# A two-helix minibinder against an archaeal nucleotidyl transferase domain

Our target is a polymerase nucleotidyl transferase domain-containing protein from unclassified Theionarchaea: MKKVIQLRKKERKNLLEKAEKYLEKLKKRIGPLSGVVFGSVSRGDFNDASDIDIVVITEELPAHPVRRLEVLLTPWVPGIDPKGYTLSEFEQLKQKGNPFVQLVLEEGIVLIDEIGIFKNE

Our starting binder has 64 residues: SEAERRFIRGAMALLRRIIAKRQRWYDALVAAGDDSASTRRAKRSLRLIIGYQRRTLEQLRRAQ

This is the structural model for those sequences.
Amino acid sequence: MKKVIQLRKKERKNLLEKAEKYLEKLKKRIGPLSGVVFGSVSRGDFNDASDIDIVVITEELPAHPVRRLEVLLTPWVPGIDPKGYTLSEFEQLKQKGNPFVQLVLEEGIVLIDEIGIFKNE
Amino acid sequence: SEAERRFIRGAMALLRRIIAKRQRWYDALVAAGDDSASTRRAKRSLRLIIGYQRRTLEQLRRAQ
């Protein structure tokens, strides 16, 4: 029991570290951002095949969805599934009660918050 | 451009693989018949995430 729990905690820590490395690479290219892991990794019910769900929030991103995705995938990291919002977009969707944004807020583990959207404590 | 078309094809292939994996995981949770709170949360999470990804896939398809 305790040994299995420790292995799961180590596996999750490794996945969160991978997500942090992705966000650091992206930050170097596009500037300040906030990054939130959610989905199976944040819940702890991931498996070996799971992709890491990350929301990236920054002040500016291309409006065109192809260009935006290209920015997010230009440090290509296998197993990272990024989703991007501008701060304005994220706040508007949050205010409207968007179900996907609510999921991120409910499940999210904040890895970086340079935009200052989330509580630091 | 050719670089843009290549990116779109690669991104669509990636999203299709991820969506397929998540759909199989969702279907497995349904088949297990477990009605626990944690299973309900996982199913809702998968449904919302797959929805987001399918909308992204459609945006890429339309940009071809």
């Amino acid at each position: 029991m305790k040994k299995v729990i420790q292995l799961r905690k180590k596996e999750r820590k490794n996945l969160l570290e991978k997500a942090e490395k992705y966000l650091e690479k992206l930050k170097k290219r596009i500037g300040p951002l906030s990054g939130v892991v959610f989905g199976s990794v944040s819940r702890g019910d991931f498996n070996d095949a799971s992709d890491i769900d990350i929301v990236v929030i920054t002040e500016e991103l291309p409006a065109h969805p192809v260009r935006r995705l290209e920015v997010l995938l230009t440090p290509w990291v296998p197993g990272i599934d990024p989703k991007g919002y501008t701060l304005s977009e994220f706040e508007q969707l949050k205010q409207k009660g968007n179900p996907f944004v609510q999921l991120v807020l409910e499940e999210g583990i904040v890895l970086i918050d340079e935009i200052g959207i989330f509580k630091n404590e | 451009s050719e670089a843009e078309r290549r990116f779109i094809r690669g991104a669509m292939a990636l999203l299709r693989r991820i969506i397929a994996k998540r759909q199989r995981w969702y279907d497995a949770l349904v088949a297990a018949g477990d009605d626990s709170a944690s299973t309900r949360r996982a199913k809702r999470s998968l449904r919302l995430i797959i929805g987001y990804q399918r909308r992204t896939l459609e945006q890429l398809r339309r940009a071809q």

On the target, the site spans a helical patch around Val66 and Leu69, acidic Asp51, Asp53 and Asp81, and a stretch from Pro99 to Glu107. The binder lays two helices across it. Its first helix brings Phe7 to the helical patch and Lys21 and Arg22 to the aspartates, while its second brings Ser45, Leu48 and Tyr52 to the last stretch.

Every structure and binding outcome here is computed, not measured. Each variant mutates the parent, our best binder so far.

## Variant 1

Think of isoleucine 18 to arginine with alanine 63 to arginine as a large predicted downgrade. Arg18 trades contact with target Asp51 for a salt bridge to Asp81, close to positive Lys83, while Arg63 leans on target Val66. The binder shifts, and its Glu4, Ile8 and Lys21 lose contacts. Either arginine could be responsible.

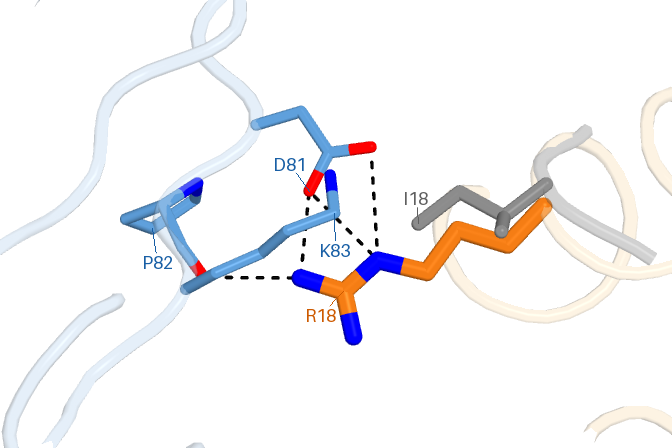
Isoleucine 18 to arginine by target Asp81, Pro82 and Lys83, with the old binder laid onto the new pose (old side chain gray, new orange, target blue). These views use one predicted model apiece and draw its polar contacts as dashes; some don't hold up in repeat predictions, and the text doesn't count them.

## Variant 2

The binder bearing phenylalanine 7 to histidine and lysine 21 to histidine is predicted to badly underperform the parent. No reliable placement emerges. Phe7 normally covers target Val66, Leu69, Glu70 and Leu73, and Lys21 pairs with target Asp51. Histidine, polar and mostly uncharged, plausibly replaces neither well.

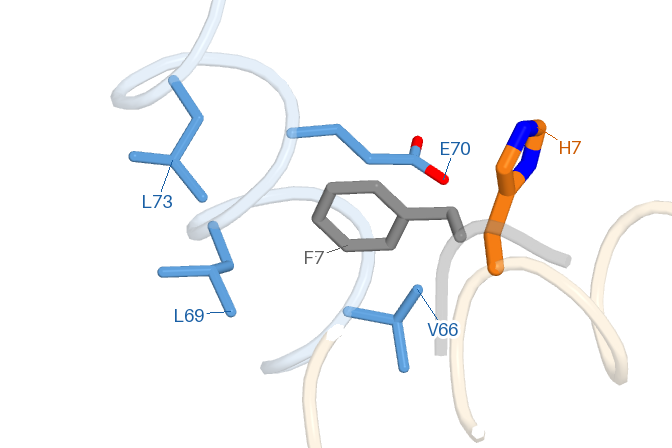
Phenylalanine 7 to histidine by target Val66, Leu69, Glu70 and Leu73.

## Variant 3

If we mutate isoleucine 18 to leucine, threonine 39 to proline and glutamine 53 to histidine, the complex is expected to form far less readily. Its arrangement becomes uncertain. In the parent, Ile18 touches target Asp51 and Gln53 hydrogen-bonds to target Asp81. Thr39 has no lasting contact, but proline could disturb the second helix.

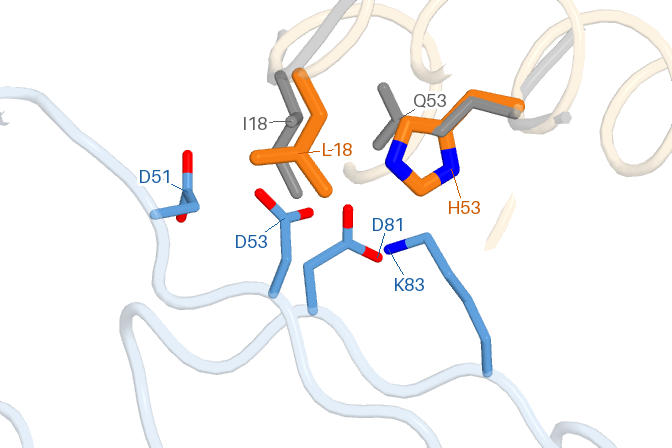
Isoleucine 18 to leucine and glutamine 53 to histidine, laid onto the parent's pose, by target Asp51, Asp53, Asp81 and Lys83.

## Variant 4

In terms of predicted binding, glutamate 4 to tryptophan, phenylalanine 7 to lysine and alanine 63 to methionine make a long step backward. We get no trustworthy structure. Tryptophan cannot keep Glu4's salt bridge to target Arg67, and lysine puts charge where a ring covered mostly hydrophobic surface. Ala63 only grazed the target.

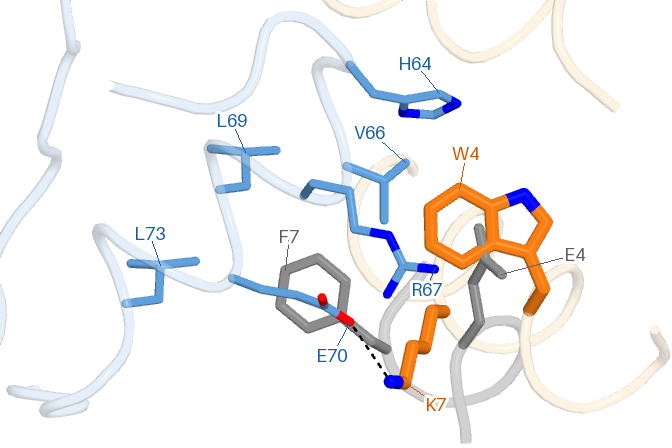
Phenylalanine 7 to lysine and glutamate 4 to tryptophan by target Val66, Arg67, Leu69 and Leu73.

## Variant 5

Mutating leucine 48 to isoleucine and leucine 60 to valine leaves predicted target engagement comparable to the parent's. Ile48 keeps target Pro99 and Leu103 and adds Phe100, while the shorter Val60 draws back from target Val66 and Leu69. Gain and loss may cancel. We keep the parent.

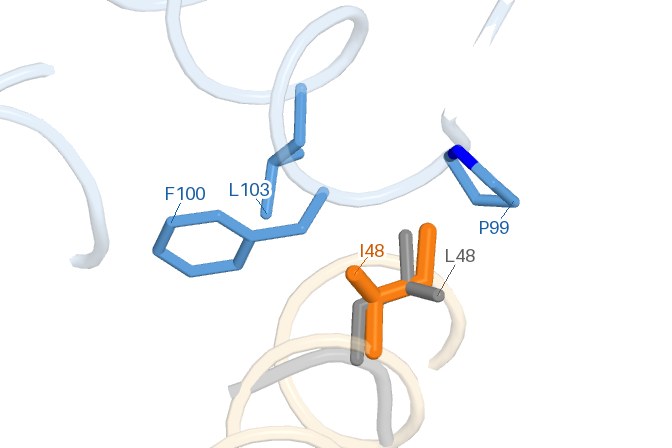
Leucine 48 to isoleucine by target Pro99, Phe100 and Leu103.

## Variant 6

With glutamate 4 to arginine and arginine 22 to tyrosine, the modelled complex seems much more loosely bound. Its geometry is unresolved, but both mutations remove complementary charges. Glu4 paired with target Arg67, which arginine should repel, and Arg22 bridged target Asp53 and Asp81.

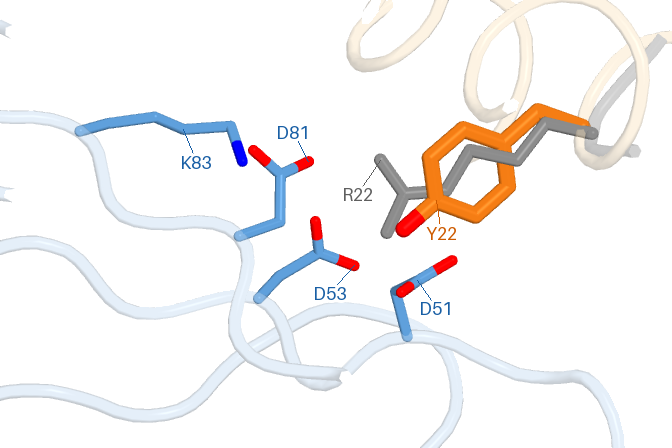
Arginine 22 to tyrosine, laid onto the parent's pose, by target Asp51, Asp53, Asp81 and Lys83.

## Variant 7

Think of lysine 21 to arginine, arginine 44 to histidine and glutamine 59 to arginine as a steep downgrade in predicted binding. Arg21 retains target Ala49 and Asp51, and Arg59 retains target Pro65. The visible damage lies elsewhere: His44 gives up the salt bridge to target Glu106, and binder Ser45 loses its hydrogen bond to target Glu107.

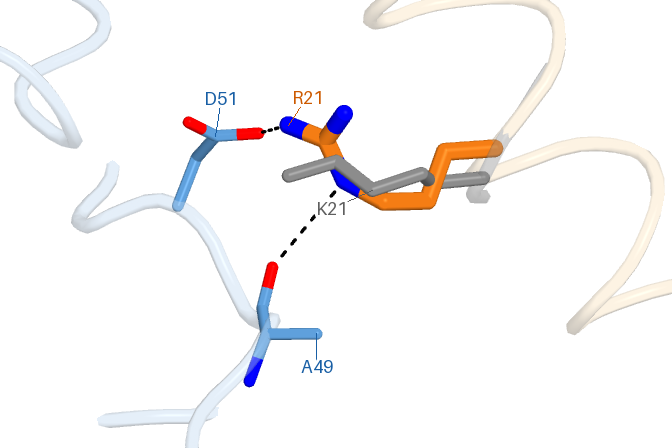
Lysine 21 to arginine by target Ala49 and Asp51.

## Variant 8

The binder bearing glutamate 4 to aspartate and leucine 48 to phenylalanine falls far below the parent in the prediction. It finds no convincing position. Aspartate may be too short for target Arg67, or phenylalanine too bulky for Leu48's place against target Pro99 and Leu103.

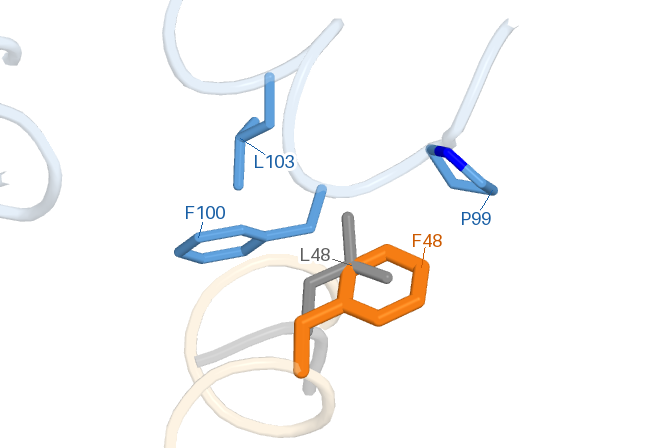
Leucine 48 to phenylalanine by target Pro99, Phe100 and Leu103.

## Variant 9

If we change arginine 22 to glutamine and alanine 42 to arginine, the complex should form much less readily, by prediction. The placement is again unreliable. Glutamine cannot form Arg22's salt bridges to target Asp53 and Asp81, and Arg42 brings bulk and positive charge where alanine skimmed target Arg43.

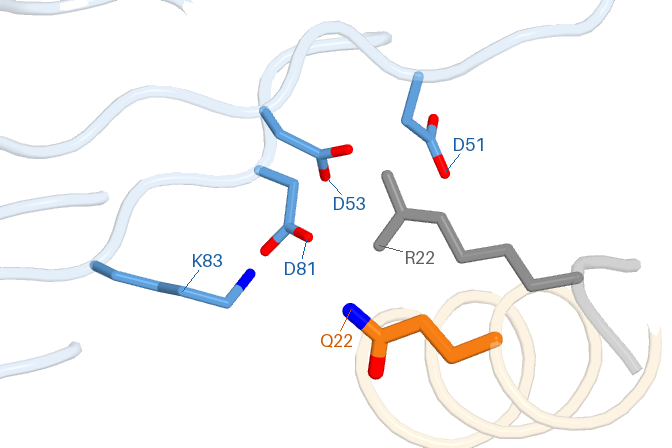
Arginine 22 to glutamine by target Asp51, Asp53, Asp81 and Lys83.

## Variant 10

For predicted binding, phenylalanine 7 to leucine with alanine 42 to glutamine is a step backward. Leu7 holds target Val66 and Glu70 but misses Leu69 and Leu73, suggesting that hydrophobicity alone cannot replace the ring. Gln42 reaches target Asp45, while binder Ser45 loses target Glu107.

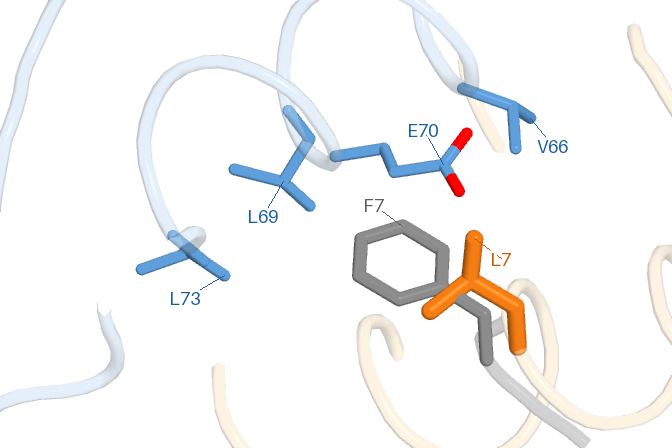
Phenylalanine 7 to leucine by target Val66, Leu69, Glu70 and Leu73.

## Variant 11

The predicted effect of isoleucine 18 to asparagine, leucine 48 to phenylalanine and leucine 60 to tryptophan is sharply reduced engagement. No dependable structure results. Ile18 lay against target Asp51, and the leucines against hydrophobic patches around target Leu103 and Val66. The larger rings may not fit, echoing variant 8.

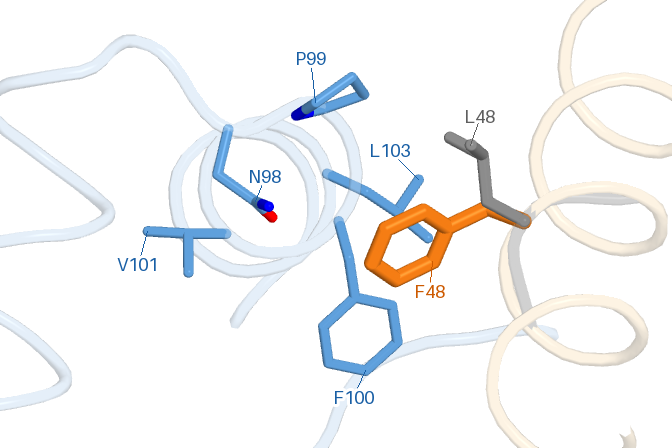
Leucine 48 to phenylalanine, laid onto the parent's pose, by target Pro99, Phe100 and Leu103.

## Variant 12

With isoleucine 18 to arginine and aspartate 35 to asparagine, the modelled complex seems far more tightly bound. This becomes our parent.

Where isoleucine merely touched target Asp51, Arg18 forms salt bridges to Asp51 and Asp81 and hydrogen-bonds to the Ile80 backbone. A long, positive side chain suits this acidic surface. Binder Tyr52 also gains target Tyr85 and the Gly84 backbone. Asn35 sits in the binder's loop without a lasting contact, so Arg18 is the likelier contributor, though never tested alone. Variant 1 carried it too, in a shifted pose, which now casts suspicion on Arg63.

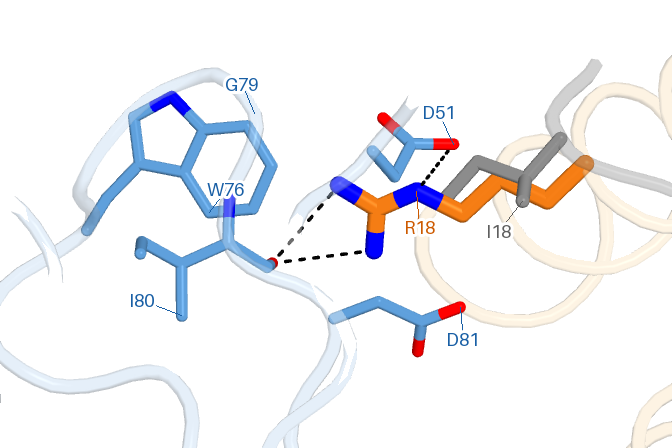
Isoleucine 18 to arginine by target Asp51, Ile80 and Asp81.

## Variant 13

Think of phenylalanine 7 to leucine with serine 45 to tyrosine as a major predicted downgrade. Ser45 hydrogen-bonded to target Arg43 and Glu107. Tyr45 exchanges those bonds for one to target Asp53 and spreads across Phe38 and Gly39. Meanwhile, Leu7 keeps only target Glu70, and binder Tyr52 loses its new contacts.

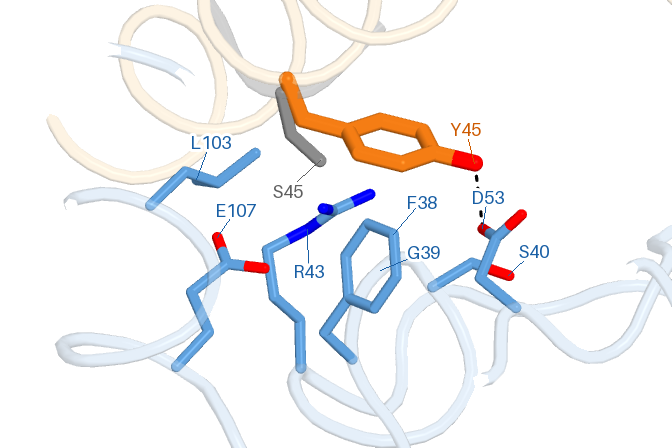
Serine 45 to tyrosine by target Phe38, Gly39, Arg43, Asp53 and Glu107.

## Variant 14

The binder bearing leucine 14 to isoleucine, lysine 21 to glutamate and leucine 48 to asparagine is predicted to underperform the parent. Ile14 still meets target Trp76. Glu21, however, turns a salt bridge with target Asp51 into likely repulsion, and polar Asn48 gains target Phe100 but lets go of Leu103.

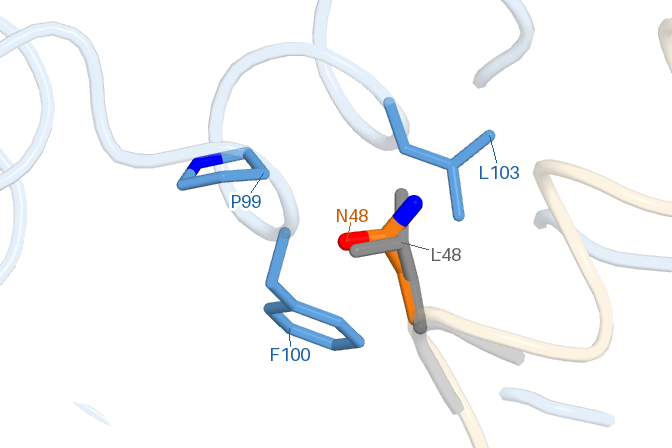
Leucine 48 to asparagine by target Pro99, Phe100 and Leu103.

## Variant 15

If we mutate alanine 11 to serine and alanine 63 to isoleucine, the complex is expected to form less readily. Ser11, like the alanine, only brushes target Leu69, and Ile63 adds contact with target His64, Pro65 and Val66. These contacts do not explain the loss.

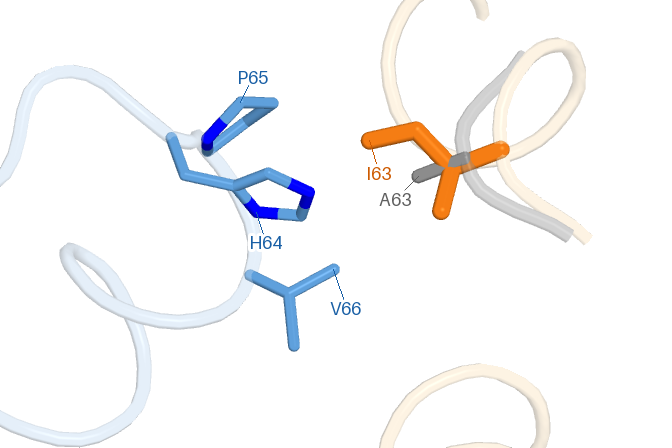
Alanine 63 to isoleucine by target His64, Pro65 and Val66.

## Variant 16

In terms of predicted binding, alanine 42 to valine, arginine 44 to glutamine and serine 45 to glutamine are a big step backward. Val42 rests against target Arg43, and Gln45 preserves serine's hydrogen bonds. But Gln44 abandons target Glu106, and binder Leu48 slips off target Leu103. A new salt bridge from binder Arg41 to target Glu107 apparently cannot compensate.

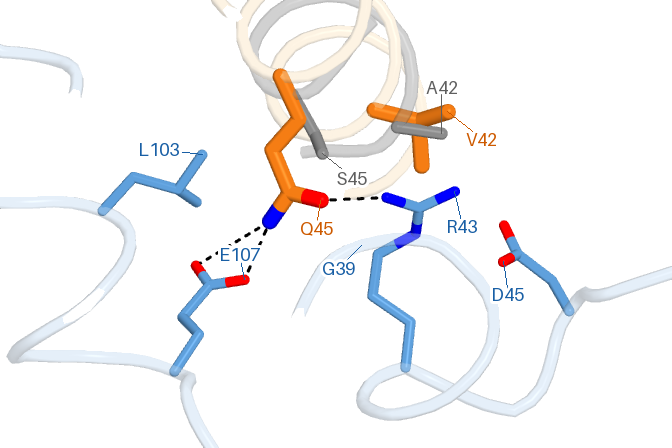
Serine 45 to glutamine and alanine 42 to valine by target Arg43, Asp45, Leu103 and Glu107.

## Variant 17

Changing phenylalanine 7 to tyrosine and serine 45 to tyrosine greatly reduces predicted engagement. Tyr45 repeats its contacts from variant 13, and Tyr7, despite its ring, keeps only target Glu70. Since both variants lose the same hydrophobic contacts at position 7, bulky Tyr45 may be levering the binder away from that patch.

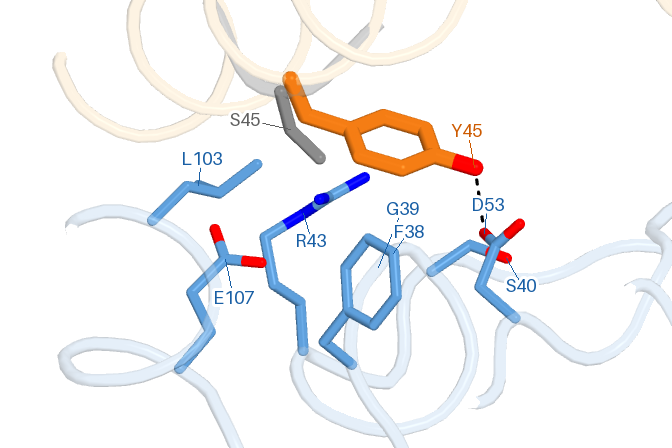
Serine 45 to tyrosine by target Phe38, Arg43, Asp53, Leu103 and Glu107.

## Variant 18

With tryptophan 25 to arginine, tyrosine 26 to histidine and threonine 39 to valine, the modelled complex seems more tightly bound, and we carry all three forward. Trp25 lay against target Ser40 and Asp45, whereas Arg25 only skims Asp45 and Asn47. Positions 26 and 39 have no lasting contact before or after. Extra positive charge near an acidic loop might help, but the contacts leave the gain unexplained.

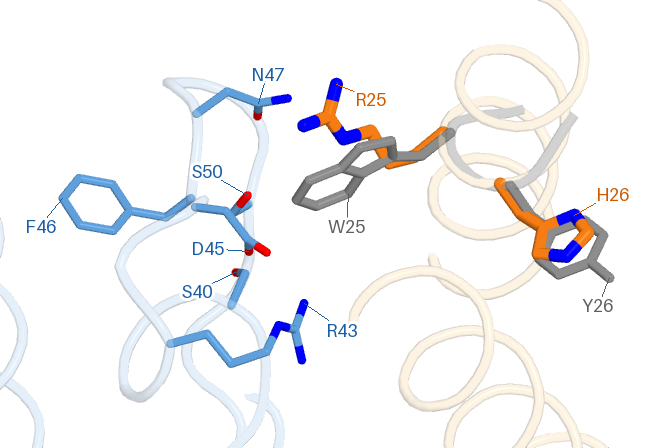
Tryptophan 25 to arginine and tyrosine 26 to histidine by target Ser40, Asp45 and Asn47.

## What this target wants

The best design overall is variant 18: SEAERRFIRGAMALLRRRIAKRQRRHDALVAAGDNSASVRRAKRSLRLIIGYQRRTLEQLRRAQ

It carries Arg18 and Asn35 from variant 12, plus Arg25, His26 and Val39. Its interface is confidently modelled, and its predicted binding is far better than the starting binder's.

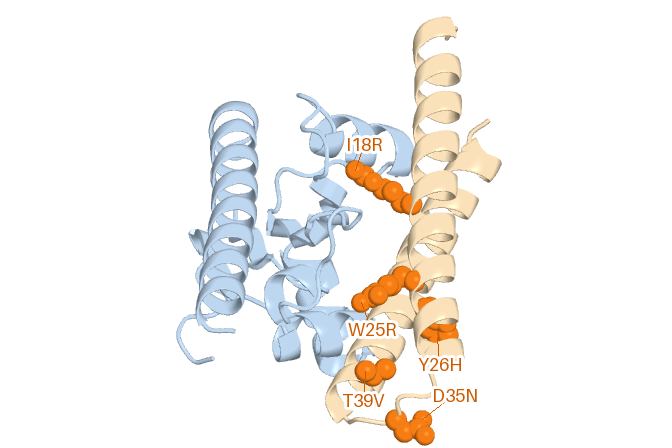
The final complex, with the target pale blue, the binder pale orange and side chains that differ from the start as orange spheres.

Because mutations always came in groups, our preferences for individual positions are inferences. The predictions favor positive side chains facing the target's acids: binder Arg18, Lys21 and Arg22 across Asp51, Asp53 and Asp81, and binder Arg44 opposite Glu106.

They also favor closely fitted hydrophobic groups. On the binder, that means phenylalanine at 7 over the target's Val66 to Leu73 patch, supported by Ile8 and Leu60, and leucine or perhaps isoleucine at 48 against target Pro99 and Leu103. A small hydrogen-bonding serine suits position 45, while Tyr52 lies across target Lys83, Tyr85 and Phe100.

The predictions argue against removing or reversing those positive charges, replacing Phe7, putting aromatic rings at 45 or 48, and enlarging the alanines at 42 and 63. On this surface, they favor matched charge and size over added contact alone.